# Substitutions in a minibinder against a DUF2190 family protein

The target is a DUF2190 family protein from Hyphomicrobiales, possibly a single domain of it.

Target sequence: MRNFIQPGKVITAVAPSGGVVSGGFYKIGAFFGIATTTKAVGENFELDISGGVYELPKTSAEGWAFGDTIYATSGGLMTTVSSGNTKVGTAAAIAANPSGSGLVKLNNNF

Starting minibinder: SNPRLAAFIEEFKDLVENLERGKTSPREAERVRRSELRFFRRRIRGLAEIARNREDVRRARRAVNRFVRRLRRIIRRKRRRARQ

Structure prediction before any mutation:
């Protein structure tokens, strides 16, 4: 295969304002995923876009049921509110209302 | 200052306020406090590795400590009410 470049589970992106921290959720253009490295703004970092189940910060005043659709706010918080937010995955567990984090299966389909 | 850290601190404040007003049991509130501390400490450690302004990191740590103390007081009050 002469046109194969890489598996496509991890991509290189440029760290946005504030930098990136390993394990954090980031949206870079239409890509979203989990940073695998810690980098300062303007440095290249690796974004895992393969999906998976992650514990991520959430909007506190929401309860989740298993299987709820999950969106990300512009600030990178997980929420069940669709308006103004990016669809990113599915709740992989119940989350109490209130609670500060929840389990999300990231769905990196376009 | 770091906008992701600032937003995270504000959401933690909202969490503490919502726990205070709500009917969350003391056991559930303690579980939430522990998970938030673990999650937040990881973020502060990562940001300290890349921070050019260490005062922002110190300010964030002080804010977390303040909210943890407030949350412990809320949990103690909820435990007292549960015994009545």
């Amino acid at each position: 295969m002469r046109n194969f470049i890489q598996p496509g589970k991890v991509i290189t992106a440029v760290a946005p304002s504030g930098g990136v921290v390993s394990g954090g959720f980031y949206k870079i253009g239409a890509f979203f995923g989990i940073a695998t490295t810690t980098k300062a703004v303007g440095e290249n970092f690796e974004l895992d876009i393969s999906g998976g189940v992650y514990e991520l910060p959430k909007t506190s005043a929401e309860g989740w049921a298993f299987g709820d659709t999950i969106y990300a706010t512009s600030g990178g918080l997980m929420t069940t509110v669709s308006s103004g937010n990016t669809k990113v995955g599915t709740a992989a567990a119940i989350a109490a209302n209130p609670s500060g984090s929840g389990l999300v299966k990231l769905n990196n389909n376009f | 200052s770091n906008p992701r850290l600032a937003a995270f601190i504000e959401e933690f404040k909202d969490l503490v306020e919502n726990l205070e007003r709500g009917k969350t049991s003391p056991r559930e509130a303690e579980r939430v406090r522990r998970s938030e501390l673990r999650f937040f400490r990881r973020r502060i450690r990562g940001l300290a590795e890349i921070a050019r302004n260490r005062e922002d990191v110190r300010r964030a740590r002080r804010a977390v400590n303040r909210f943890v103390r407030r949350l412990r007081r809320i949990i103690r009050r909820k435990r007292r009410r549960a015994r009545q």

Every structure and effect described here was computed, not measured.

## F8L + I50L

The binder's F8, in helix 1, rested against the target's P57, while I50, in the loop after helix 2, lay against the target's G19, T38, K39 and A40. The predicted affinity of F8L + I50L came out ahead of the starting design's, and this variant became the parent.

L8 still reached P57, and L50 added the target's V20 to the old contacts, although the binder's R38 lost its salt bridge to the target's E55. Leucine branches farther from the backbone than isoleucine and may fit this patch better, but either substitution could explain the gain.

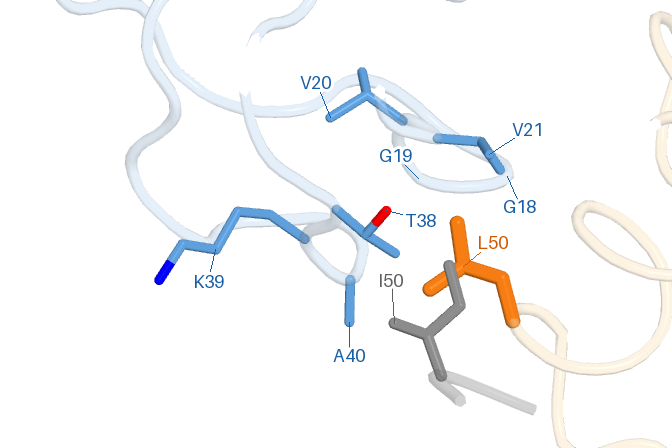
I50L beside the target's G19, V20, T38, K39 and A40, with the old side chain in gray, the new one in orange and target residues in blue. These views use one predicted model apiece and draw its polar contacts as dashes; only those that persist from model to model count as bonds in the text.

## N53Q

N53, a loop residue of the binder, had no lasting contact with the target. Lengthening it to glutamine was predicted to leave the parent the better binder, so the parent stayed.

Q53 found no partner either. Elsewhere, the binder's E11 lost its hydrogen bond to the backbone of the target's S60, and L50 slipped off the target's V20. The effect was probably indirect, perhaps through the loop's shape.

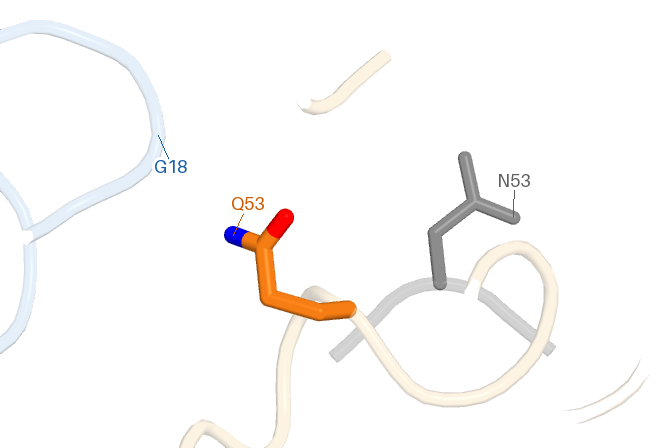
N53Q near the target's G18.

## F40M + L50N

The binder's F40, in helix 2, touched the target's G100, and L50 covered the patch formed by the target's G19, V20 and T38 to A40. Predicted binding was greatly diminished in the double mutant, which was dropped.

The model could not place it reliably on the target. A polar asparagine may be a poor replacement for leucine's greasy surface, though losing the ring at position 40 could matter as much.

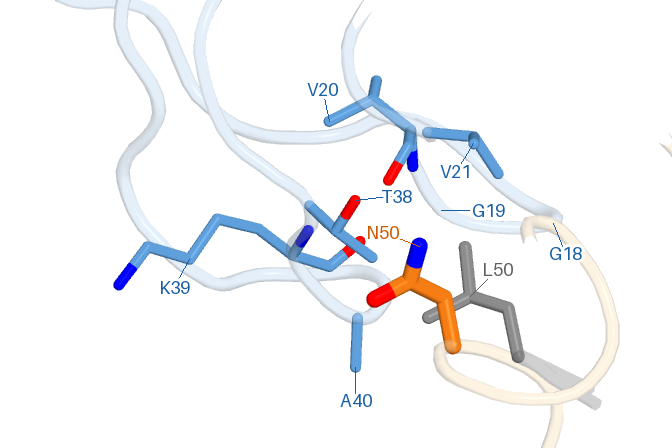
L50N overlaid on the parent's pose, beside the target's G18 to V21 and T38 to A40.

## E11D + D14S

In helix 1, E11 lay against the target's T59 and L77 and hydrogen-bonded to the backbone of S60, which the binder's D14 only grazed. Judged against the parent, the variant's modelled hold was far looser, and it was set aside.

No dependable pose emerged. Aspartate keeps glutamate's charge but is one carbon shorter, so it may have fallen short of S60. A contribution from D14S could not be excluded.

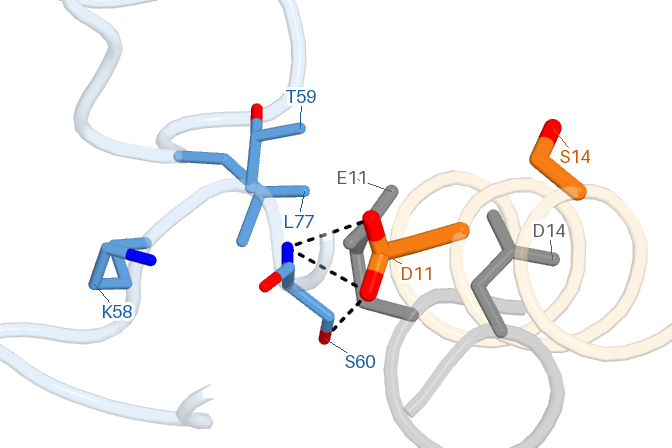
E11D + D14S near the target's K58, T59, S60 and L77.

## N18E

The binder's N18, farther along helix 1, hydrogen-bonded to the target's S60 and touched P98. Glutamate here brought a decrease in predicted binding and was not kept.

E18 contacted the target's A61 and P98, but the bond to S60 was gone. Asparagine can both donate and accept hydrogen bonds, whereas the longer, charged glutamate only accepts them, which may have spoiled the match.

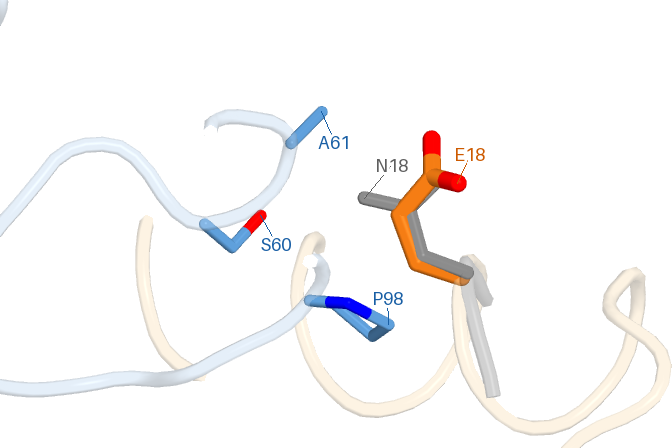
N18E beside the target's S60, A61 and P98.

## R4L

R4, near the start of helix 1, hydrogen-bonded to the backbone of the target's F25 and lay along Y26, G75 and G76. The computed affinity of R4L came out far behind the parent's, so arginine stayed.

The variant's position on the target was uncertain. Leucine has neither arginine's reach nor its hydrogen-bond donors, and this single substitution suggests that R4 was an important anchor.

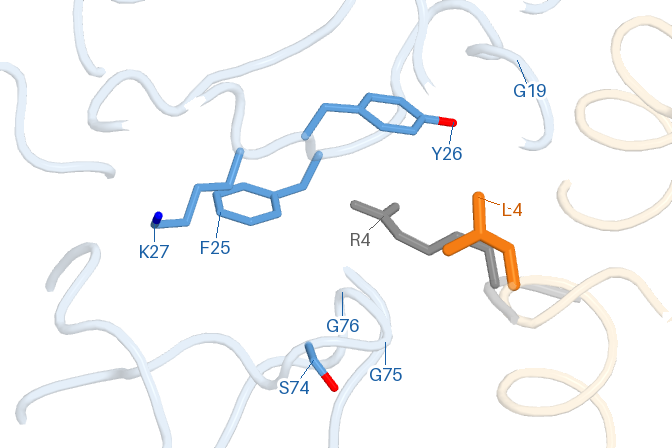
R4L overlaid on the parent's pose, among the target's F25, Y26, G75 and G76.

## G46I

The binder's G46, in helix 2, only brushed the target's V21. With isoleucine in its place, the parent was expected to remain much the better binder, and glycine was retained.

There was no trustworthy complex to inspect. Glycine may allow the helix to approach V21 closely, leaving too little room for a bulky, branched side chain.

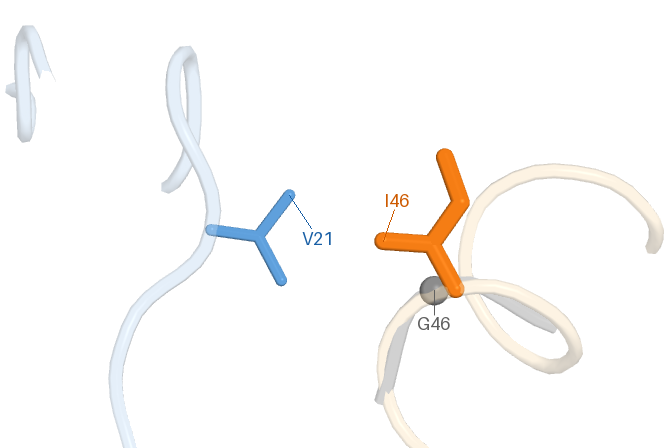
G46I next to the target's V21.

## L15M + F39W

L15 in helix 1 touched the target's S60, P98 and S99, and F39 in helix 2 sat on the target's E55, L56, P57 and S101. The pair of substitutions sharply reduced predicted binding and went no further.

The model did not settle on a binding mode. Both new residues are hydrophobic like the old ones, so shape may have been the trouble, whether from the larger tryptophan or the more flexible methionine.

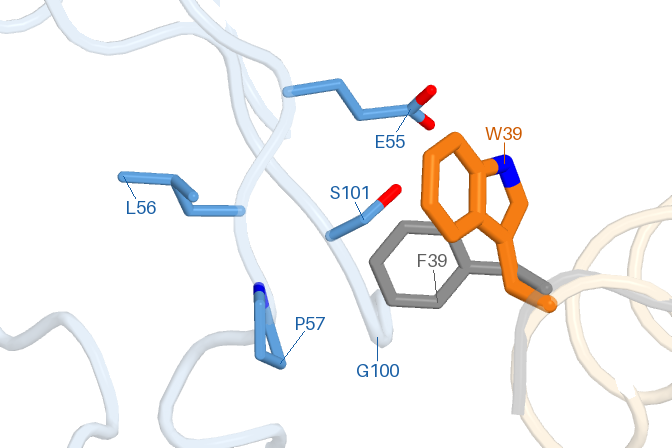
F39W overlaid on the parent's pose, beside the target's E55, L56, P57 and S101.

## A7Y + L47V

A7 in helix 1 made glancing contact with the target's G75 and L77, while L47 in helix 2 leaned on the target's V21. The variant's predicted grip was much looser than the parent's, and it was discarded.

Without a reliable pose, two explanations remained open. Tyrosine may have crowded a space suited to alanine, or valine, shorter than leucine and less comfortable in a helix, may have lost touch with V21.

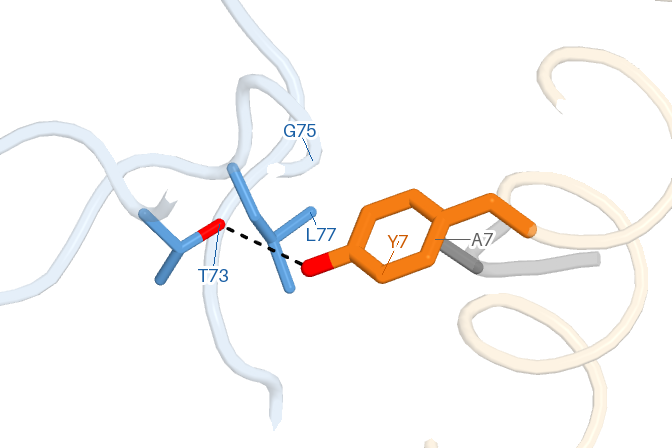
A7Y near the target's T73, G75 and L77.

## A7M + L50F

This design enlarged both A7, at the edge of the target's G75 and L77, and L50, on the patch around the target's T38 to A40. The computed change in binding was a large decrease, and the parent stood.

Again the placement was unreliable. Both designs with a bigger residue at position 7 had fared badly, consistent with limited room there, but each carried a second substitution. Here the rigid ring of F50 could also have been the misfit.

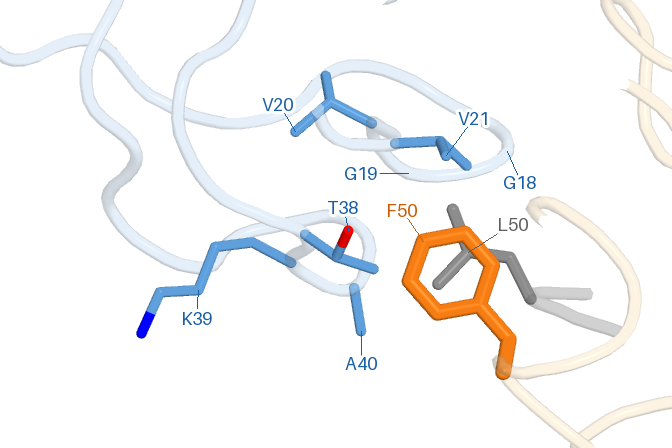
L50F beside the target's G18 to V21 and T38 to A40.

## E11Y + L15Y

The binder's E11 and L15 sat one helical turn apart, together spanning the target's T59, S60, L77, P98 and S99. With tyrosine at both, predicted affinity fell far behind the parent's, and neither was adopted.

No convincing complex formed in the model. Two large rings may not fit against these target loops, and Y11 also gave up the carboxylate suited to bonding with the S60 backbone.

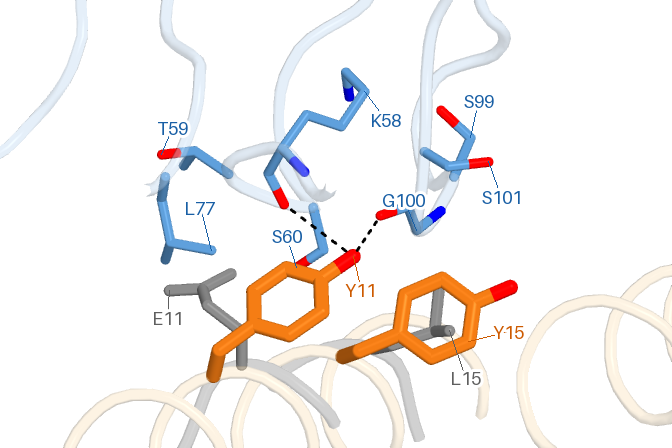
E11Y + L15Y near the target's T59, S60, L77 and S99.

## E11D + L15E

Here E11, the partner of the target's S60 backbone, was shortened, and L15, which lay against the target's S60, P98 and S99, was made acidic. The parent was predicted to outperform this variant by a wide margin and was kept.

The pose was again undetermined. Burying a charge where leucine had been is likely to be costly. E11D had also appeared in an earlier steep decline, though it was never tested alone.

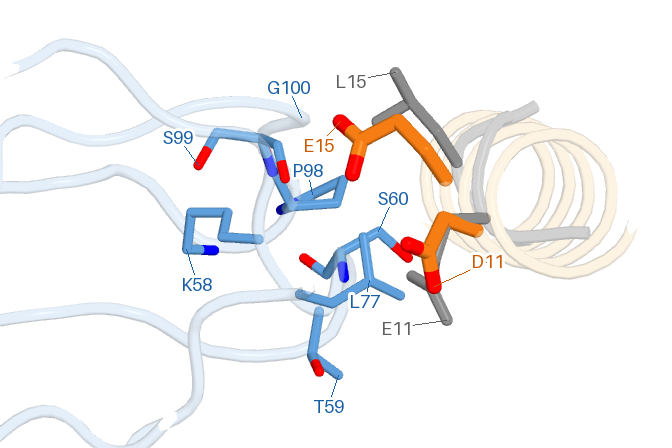
E11D + L15E overlaid on the parent's pose, near the target's T59, S60, L77, P98 and S99.

## E36K + L50A

E36 in helix 2 touched the target's G100 and hydrogen-bonded to its backbone, while L50 lay on the target's G19, V20 and T38 to A40. Modelled binding was strongly diminished in this mutant, which was not carried forward.

It could not be placed with any certainty. Lysine cannot accept a hydrogen bond as glutamate does, and alanine removes most of leucine's contact surface, so either loss might have been enough.

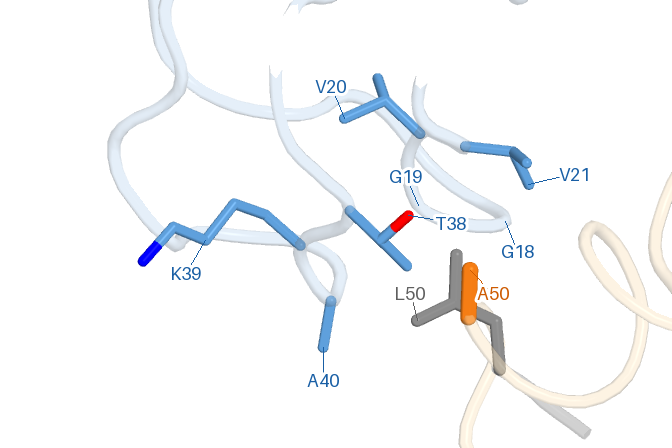
L50A beside the target's G18 to V21 and T38 to A40.

## F39L

The ring of the binder's F39 spanned the target's E55, L56, P57 and S101. Compared with the parent, F39L had a firmer predicted hold, and it became the new parent.

L39 touched only E55, but the binder's R43 gained a hydrogen bond to S101, perhaps using space the ring had vacated. Meanwhile N18 lost its bond to the target's S60, and L19 left the target's P98. With more contacts lost than gained, these changes did not readily explain the improvement.

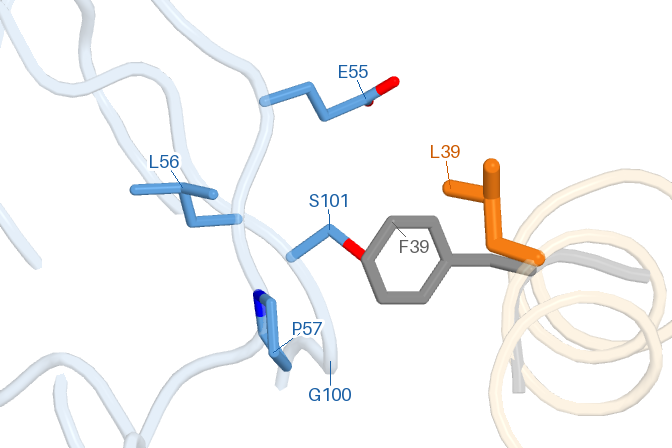
F39L beside the target's E55, L56, P57 and S101.

## N2S + R43F

N2, in the binder's N-terminal loop, hydrogen-bonded to the backbone of the target's G18. R43 in helix 2 lay on the target's P57 and bonded to S101. Replacing both produced a large drop in predicted binding, so the F39L design remained the parent.

The model gave no credible pose. Phenylalanine cannot make arginine's hydrogen bond, and serine may be too short to reach G18, so two polar links may have gone at once.

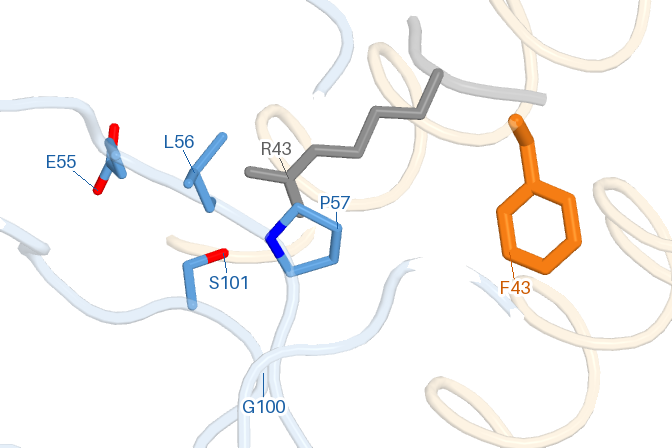
R43F overlaid on the parent's pose, near the target's E55, P57 and S101.

## R33M + L39F

R33 in helix 2 had no persistent target contact, and L39, now reverting to phenylalanine, touched only the target's E55. The variant's predicted affinity came out far ahead, making it the parent.

The binder shifted on the target. F39 again covered E55, L56, P57 and S101, and the binder's R4 gained contact with the target's G75 and G76 and a hydrogen bond to the S74 backbone. E11 no longer pressed against the target's S60, and L15 left P98 and S99.

This design differed from the earlier F8L + I50L parent only by R33M, which points to methionine as the source of the advance over that design. Yet M33 made no lasting target contact. It may have acted indirectly, by easing repulsion in an arginine-rich helix or altering how the helices sat together.

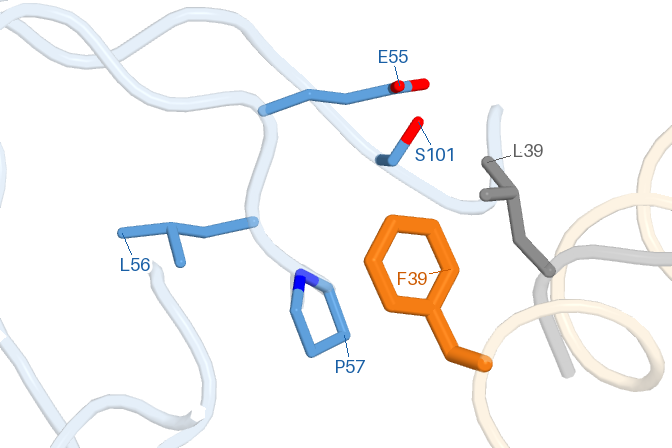
L39F beside the target's E55, L56, P57 and S101.

## L8G + F39W

The binder's L8 now only skimmed the target's P57 and L77, while F39 lay across the target's E55, L56, P57 and S101. The parent was predicted to be by far the better binder, and both substitutions were left out.

W39 kept the same partners, and G8 had none. The binder's R4 traded its bond to the target's S74 backbone for one to G75, R43 left the target's V21, and N53 lost a bond to the G18 backbone. Glycine may have loosened helix 1, or tryptophan may have nudged the binder out of position.

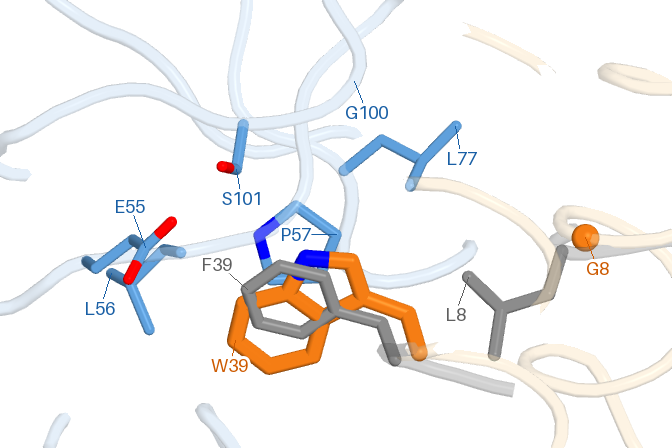
L8G + F39W near the target's E55, L56, P57, L77 and S101.

## The final design

The best design came from R33M + L39F and differed from the start by F8L + R33M + I50L. It was predicted to bind far better than the starting design, with a confidently modelled interface.

Final sequence: SNPRLAALIEEFKDLVENLERGKTSPREAERVMRSELRFFRRRIRGLAELARNREDVRRARRAVNRFVRRLRRIIRRKRRRARQ

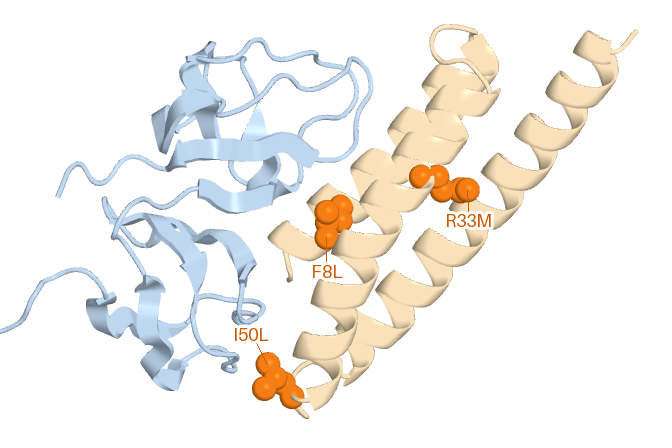
The whole final complex, with the target in pale blue, the binder in pale orange and side chains that differ from the start as orange spheres.

## What this target wants from a binder

The predictions favor long polar side chains on helix 1 that reach the target's backbone: arginine at 4 for F25 and S74, and glutamate at 11 for S60. Asparagines at binder positions 2 and 53 bonded to the target's G18 backbone in the final model, and asparagine at 18 was preferred to glutamate.

They also favor hydrophobic residues of the right size. The final binder placed F39 over the target's E55 to P57, beside a salt bridge from R38 to E55, with L47 on V21 and L50 on T38 to A40. Leucine was also acceptable at 39, though it was never tried with M33, the favored residue at a position that did not touch the target.

The clearest things to avoid are leucine at 4 and a bulky residue such as isoleucine at 46. Larger residues at 7, tryptophan at 39, glycine at 8, replacements for E11 or L15, and asparagine, phenylalanine or alanine at 50 were also disfavored, but only in paired substitutions, so their individual costs remain uncertain.